Tuning a nanobody against the Toprim domain of DnaG

The target was the Toprim domain of DNA primase DnaG from Caldivirga maquilingensis, and the binder was a nanobody of 122 residues.

Target sequence: DTVIIVEGRADVVNLIKHGYRNVIAIEGASGGIPKTVIELSRRKTTIAFTDGDRGGEMILRELLKVADIDYIARAPP

Starting nanobody: QVQLVESGGALVQPGGSLRLSCAASGFTSGIDTMRWYRQAPGKEREWVAGITNVDDYTSYEDSVEGRFTISRDDARNTVYLQMNSLKPEDTAVYYCTKRVVSGDLRYIYSYWGQGTQVTVSS

Predicted structure:
């Protein structure tokens, strides 16, 4: 019922090692946020987990615009 | 605290039009997004349309694009959904939602209305 959206596959592996199961990476989608991610965010409670640096902020702002994000988590830079 | 009140739902014939309103009360000072969702009996709630307050970005679910228009009137703190060319499959309870993001991009506040019924039937 809850999905975590992360920037890359390394983040997915790390979260799965810590017991999280519904983790989806955007994998550096240069064409924007994948439609399937956007659609999933509209059906499930969604956490955007991005890096605390400028790149993570840019991704987060796009997610907030096009997807239905419920919570924000920022990793240290 | 933000409260949202939807209105304008009615029984209408196929091909007809309705305008839904979502009046917001309360003050928000952050980036916000207003959205319409709908839920038909026995179905999952689905997103319909959204609008942001910063760049007036609008977006629509594929099945309503070209028929529905989302807009806002900031002076009245109200968002509208103009629904044209209505079909029986548009029958649902329509909900408006508001998501407000804190300026430091660390918190999201979410608000939901109670819904308004739209029925498209001959």
């Amino acid at each position: 019922d809850t999905v975590i959206i992360v920037e890359g596959r390394a983040d997915v592996v790390n979260l799965i090692k810590h017991g999280y199961r519904n983790v989806i990476a955007i994998e550096g989608a240069s064409g924007g946020i994948p439609k399937t991610v956007i659609e999933l965010s509209r059906r499930k409670t969604t956490i955007a987990f991005t890096d605390g640096d400028r790149g993570g902020e840019m991704i987060l702002r796009e997610l907030l615009k096009v997807a239905d994000i419920d919570y924000i988590a920022r990793a240290p830079p | 605290q933000v409260q949202l009140v939807e209105s304008g739902g009615a029984l209408v014939q196929p091909g007809g039009s309705l305008r839904l309103s979502c009046a917001a009360s309360g003050f928000t000072s952050g980036i916000d997004t207003m959205r319409w969702y709908r839920q038909a009996p026995g179905k999952e709630r689905e997103w319909v349309a959204g609008i942001t307050n910063v760049d007036d970005y609008t977006s629509y679910e594929d099945s309503v694009e070209g028929r529905f228009t989302i807009s806002r009137d900031d002076a009245r703190n109200t968002v509208y959904l103009q629904m044209n060319s209505l079909k029986p499959e548009d029958t649902a309870v329509y909900y408006c939602t508001k998501r407000v993001v804190s300026g430091d991009l660390r918190y999201i506040y979410s608000y939901w209305g109670q819904g308004t019924q739209v029925t498209v039937s001959s």

Residues are numbered sequentially along each chain, not by an antibody scheme. Nothing was measured: the structures were computed, and each effect on binding reflects how a prediction judged the interface.

The starting design sat across an acidic target loop and the helix and strand on either side. In CDR3, R99 formed salt bridges with the loop's D68 and D70 and hydrogen-bonded to the backbone of target I69. Binder R35, in CDR1, also paired with D68, and framework Y37 hydrogen-bonded to it. Along the target helix, binder V101 lay against L64, and binder L105 against E57, L60 and R61. Binder I108 covered target I69 through I72, where loop became strand, while framework W47 rested on target R42.

1. In the T33->F + R99->K mutant, the predicted hold on the target was stronger. In CDR1, threonine had only grazed target L64, whereas phenylalanine packed against L64 and K65, plausibly covering more of their nonpolar surface. Lysine kept arginine's salt bridges and backbone hydrogen bond, with its packing shifted from target D70 to I69. The changes' shares could not be separated here, and both entered the baseline, the best design so far.

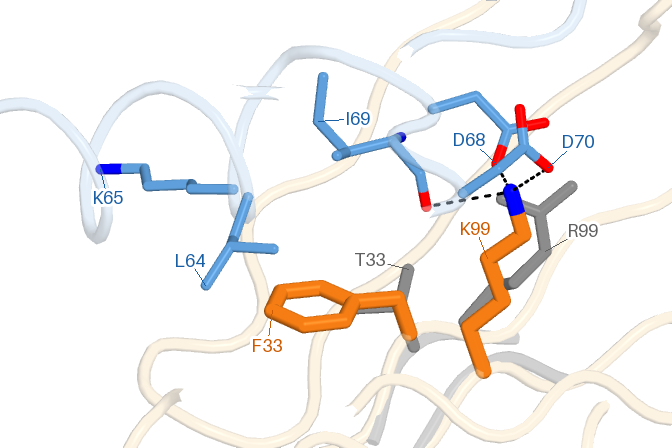
R99->K and T33->F beside target L64, K65 and D68 to D70, with old side chains gray, new ones orange and target residues blue. Throughout, dashed lines are the polar contacts of just the one model drawn; the text goes by what most predictions agree on, which may be fewer bonds.

2. The R35->N mutant was predicted to be less able to bind. Arginine had lain against target D68, paired with its charge and hydrogen-bonded to the backbone of target A67. The shorter, neutral asparagine hardly reached D68, suggesting that this site needed length and positive charge. R35 stayed.

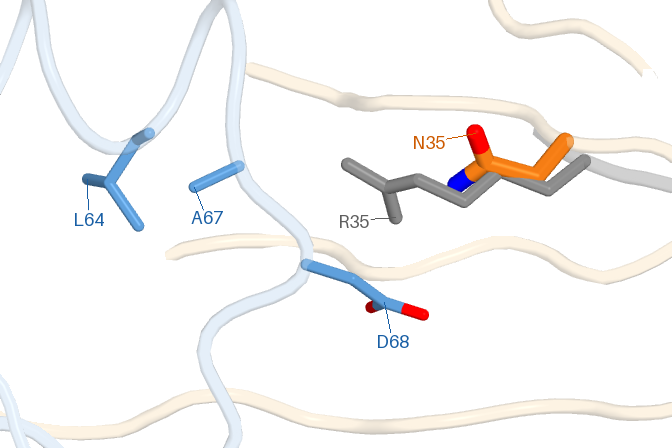
R35->N near target L64, A67 and D68.

3. Grafting Y57->V onto the baseline loosened its modelled grip. The CDR2 tyrosine had packed against target K65 and V66 at the end of the helix, and valine, probably too short, made no lasting contact. The salt bridge between binder D55 and target K65 also disappeared. Tyrosine was kept.

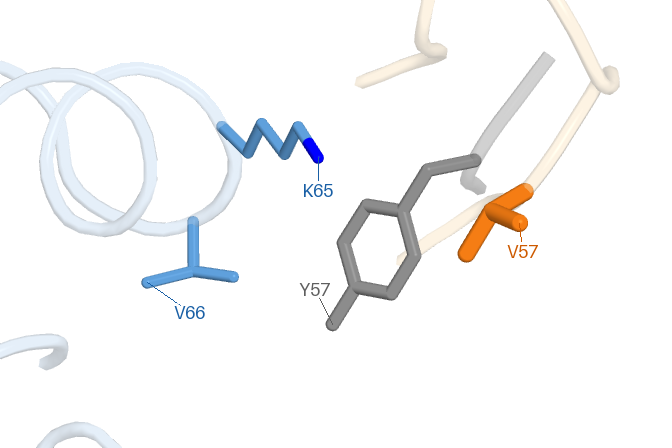
Y57->V near target K65 and V66.

4. With S59->Q, the binder's computed hold was stronger. Serine at this CDR2 position had merely brushed target R42. Glutamine settled against target V66 and hydrogen-bonded to its backbone, apparently because the longer side chain brought a polar group within reach. Q59 joined the baseline.

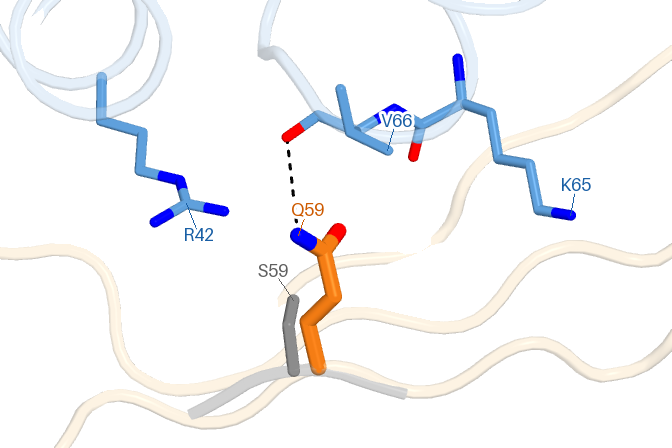
S59->Q with target R42, K65 and V66.

5. The I31->F + V54->T + Y107->F mutant was expected to bind about as well as the baseline. In CDR1, F31 turned a glancing touch on target R61 into packing. Binder position 54 still had no steady partner, and position 107 still only skimmed target I72. The added packing brought no evident net benefit, and none of the changes was kept.

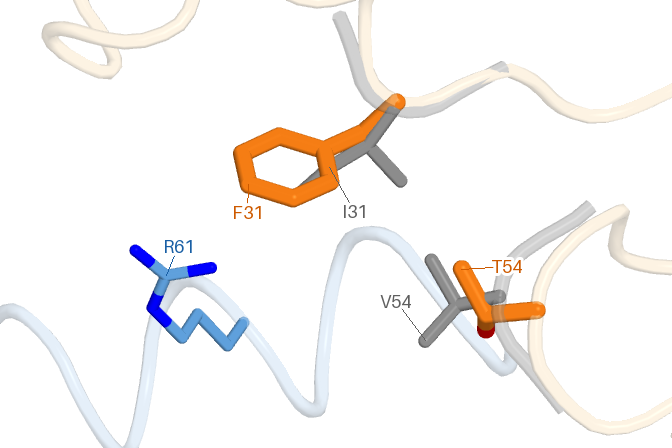
I31->F and V54->T, shown with target R61.

6. Adding D55->G + R106->L + I108->R greatly loosened the predicted grip. In the baseline, binder D55 had formed a salt bridge with target K65, R106 had grazed target I72, and I108 had covered target I69 through I72. The mutant could not be placed reliably, so its contacts were unknown. Losing the charge pair or the nonpolar packing could each have mattered, and the set was dropped.

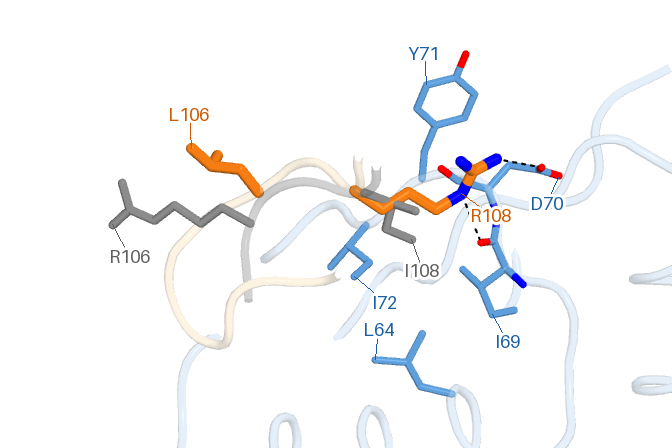
I108->R and R106->L with target L64 and I69 to I72.

7. In the F33->I + Y57->D + K99->I mutant, the modelled hold was far weaker. The changes removed the aromatic rings lying against target L64, K65 and V66, along with the positive charge facing target D68 and D70. No trustworthy arrangement of the complex emerged, and no single change could be blamed. The baseline stood.

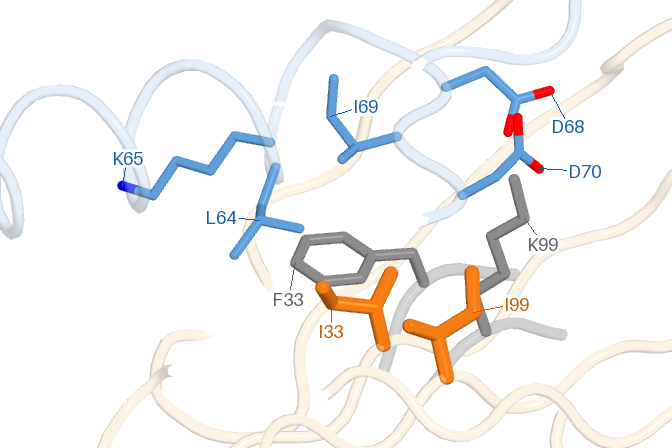
K99->I and F33->I with target L64, K65 and D68 to D70.

8. Y57->N was predicted to leave the nanobody less able to bind. Asparagine lost tyrosine's packing on target K65 and V66, and a salt bridge between binder D62 and target K35 went too. Small replacements, both polar and nonpolar, had now fallen short, which pointed to the ring's reach and broad face. Y57 remained.

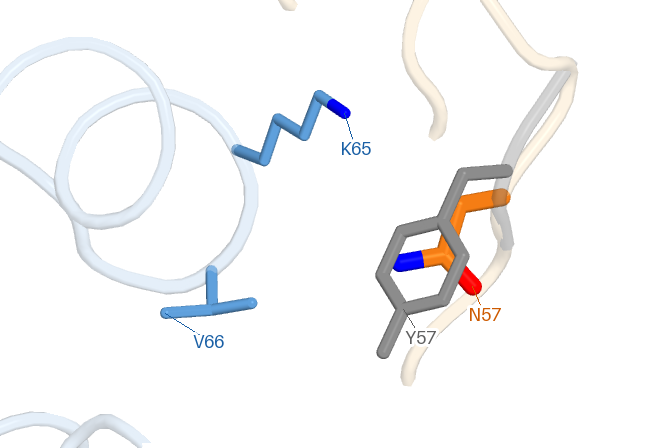
Y57->N beside target K65 and V66.

9. Putting Q59->I into the baseline sharply loosened its computed grip. Isoleucine's side chain could not replace glutamine's hydrogen bond to the target V66 backbone, and it made only faint contact with target R42 and V66. Elsewhere, binder D62 came near the like-charged target E39, and binder K99 stopped packing on target I69. Glutamine may therefore have helped seat the wider interface, and it was retained.

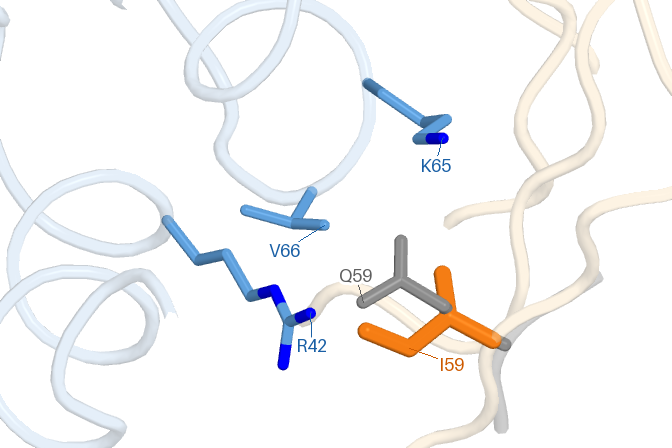
Q59->I with target R42, K65 and V66.

10. With I108->R alone, the predicted hold was much weaker. Isoleucine had fitted against target I69, D70, Y71 and I72, whereas the mutant had no dependable binding position. A long, charged side chain probably suited this largely nonpolar patch poorly, despite the nearby aspartate. The change was discarded, and it could by itself have accounted for the result in mutant 6.

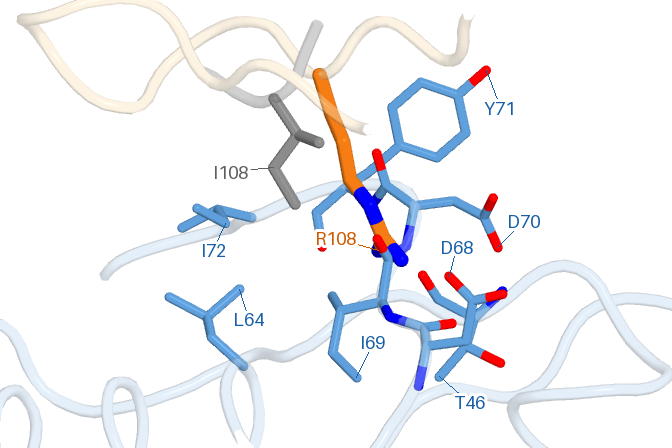
I108->R laid onto the earlier design's pose, with target T46, L64 and D68 to I72.

11. The N53->D + V54->T + Y109->R mutant was predicted to be better able to bind. None of these positions, 53 and 54 in CDR2 or 109 in CDR3, touched the target steadily before or after. Binder K99 gained packing on target D70, while binder D62 lost its salt bridge with target K35. The contacts did not clearly explain the gain. All three changes were carried forward.

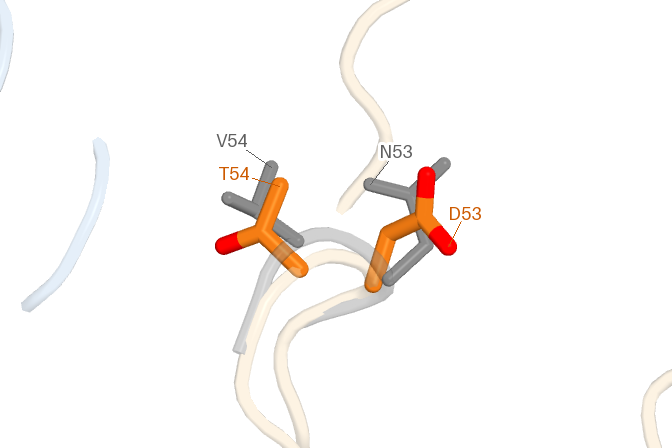
V54->T and N53->D, with no target residue close enough to be drawn.

12. Grafting F33->M + D55->N onto the new baseline loosened its modelled grip. Methionine kept the packing on target L64 but not on K65, and neutral asparagine gave up the CDR2 salt bridge to that same lysine. Binder K99 also lost its packing on target D70. Poorer engagement of K65 was a plausible cause, though either change could have been responsible. Neither was kept.

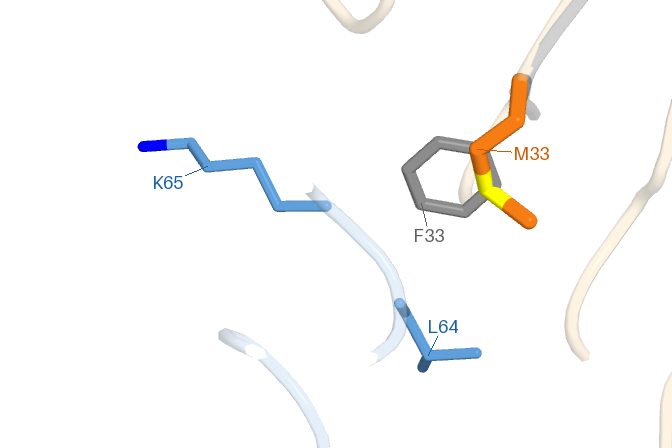
F33->M beside target L64 and K65.

13. In the F33->A mutant, the computed hold was weaker. Alanine's methyl group did not maintain the contacts with target L64 and K65. Packing was also lost between binder Q59 and target V66, and between binder K99 and target D70. This lone change showed that the ring mattered to the prediction in its own right, perhaps partly by steadying its neighbours. F33 stayed.

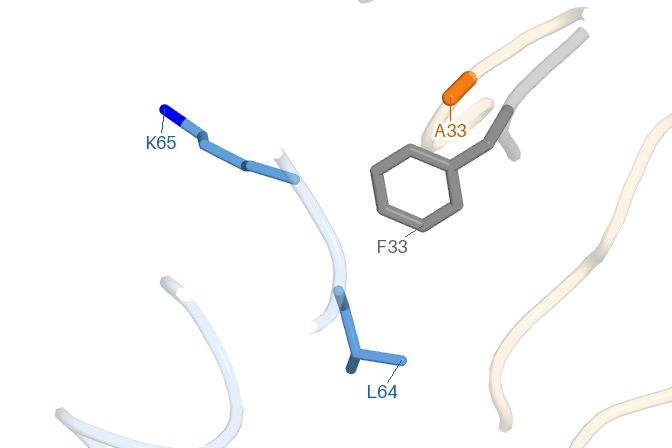
F33->A beside target L64 and K65.

14. Y57->D + K99->R was expected to leave the binder less able to bind. Aspartate traded tyrosine's packing for a salt bridge with target K65. Arginine preserved the polar links to the acidic loop but no longer packed on target I69, and binder R106 came close to the like-charged target R74. Loss of the ring fitted the earlier results at position 57, although arginine's part was unresolved. Both changes were dropped.

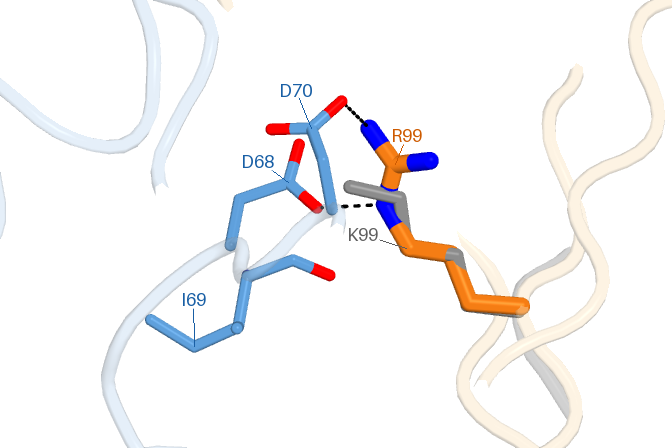
K99->R with target D68, I69 and D70.

15. Adding D55->N + Y57->E + V101->I loosened the predicted grip. The salt bridge to target K65 in effect moved from binder position 55 to 57, while tyrosine's packing vanished, as did that of binder Q59 on target V66. I101 lay against target L64 as valine had. A relocated charge pair seemed a poor substitute for the ring and aspartate together, and the baseline was left alone.

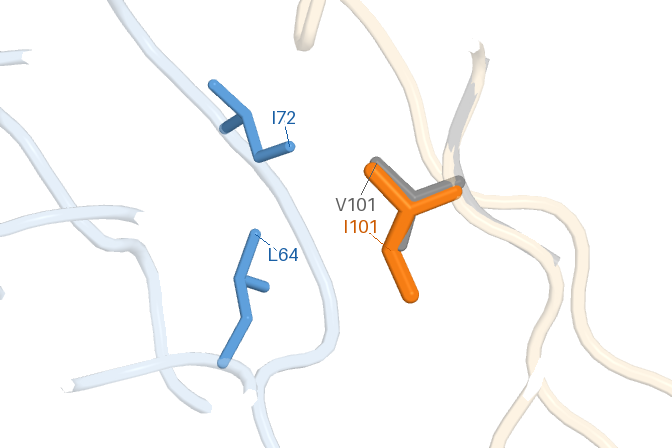
V101->I near target L64 and I72.

16. With K99->H, the modelled hold was far weaker. Lysine had paired with target D68 and D70, hydrogen-bonded to the I69 backbone and packed along the loop. Histidine sustained none of this, and binder I108 lost its packing on target Y71. Being shorter and mostly uncharged at neutral pH, histidine was probably ill suited to the acidic site. K99 was kept.

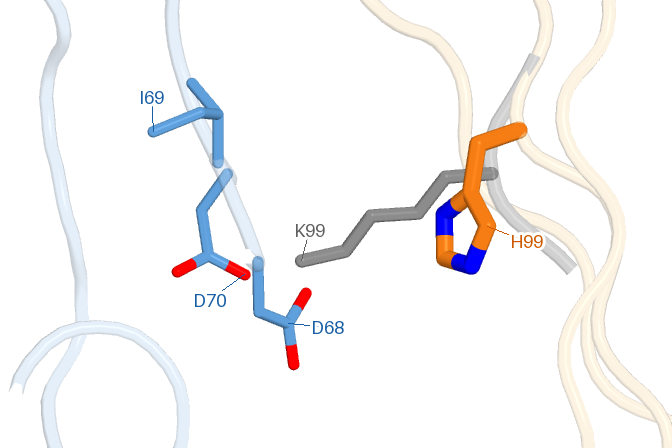
K99->H with target D68, I69 and D70.

17. The Y107->F mutant was predicted to be about as able to bind as the baseline. Either ring at this CDR3 position only brushed target I72, so the tyrosine hydroxyl appeared to contribute little, in keeping with mutant 5. The change was not adopted.

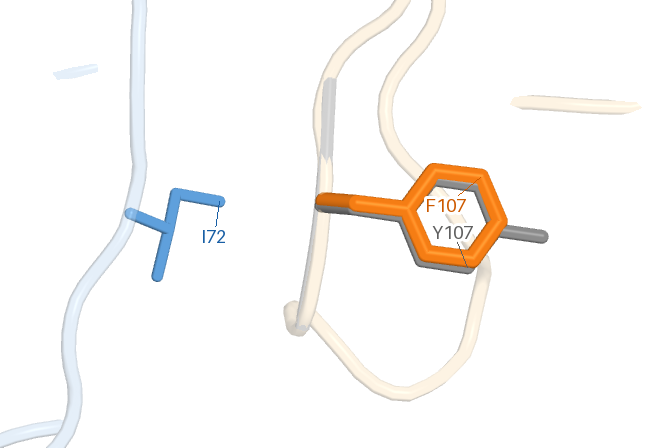
Y107->F near target I72.

The best design overall was mutant 11, carrying T33->F + N53->D + V54->T + S59->Q + R99->K + Y109->R relative to the start. It was predicted to bind far better than the starting nanobody, though confidence in its modelled interface was only moderate.

Final nanobody: QVQLVESGGALVQPGGSLRLSCAASGFTSGIDFMRWYRQAPGKEREWVAGITDTDDYTQYEDSVEGRFTISRDDARNTVYLQMNSLKPEDTAVYYCTKKVVSGDLRYIRSYWGQGTQVTVSS

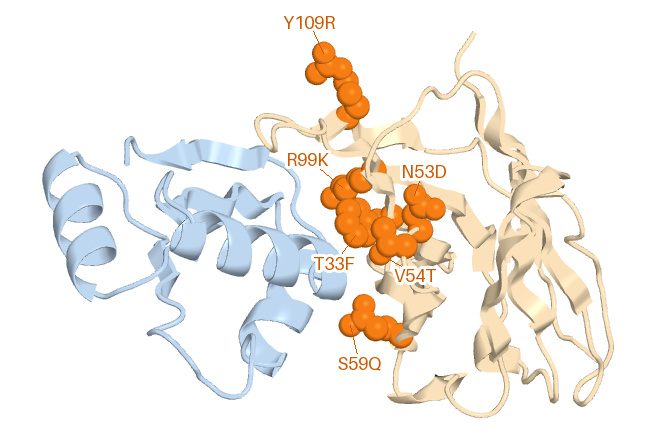
The whole final complex, with the target pale blue, the binder pale orange and side chains that differ from the start as orange spheres.

Against this target, the predictions favored long, positive side chains facing the acidic loop. Binder R35 served target D68, while binder K99 reached D68, D70 and the I69 backbone. Arginine at 99 made the same polar links, but was never compared with lysine in isolation.

Beside that loop, they favored nonpolar packing: aromatic rings at binder positions 33 and 57 over target L64, K65 and V66, and isoleucine at 108 over target I69 through I72. Glutamine at binder position 59 added a hydrogen bond to the target V66 backbone. Binder D55 paired with target K65, though it was only ever changed alongside other residues. Binder Y37, W47, V101 and L105 completed the interface without being tested individually, and D53, T54 and R109 were favored as a group despite making no steady contact.

The predictions argued most strongly against arginine at binder position 108, histidine at 99 and isoleucine at 59. They also disfavored asparagine at 35 and giving up the ring at 33 or 57, even in mutants where an acid at 57 gained a salt bridge in return.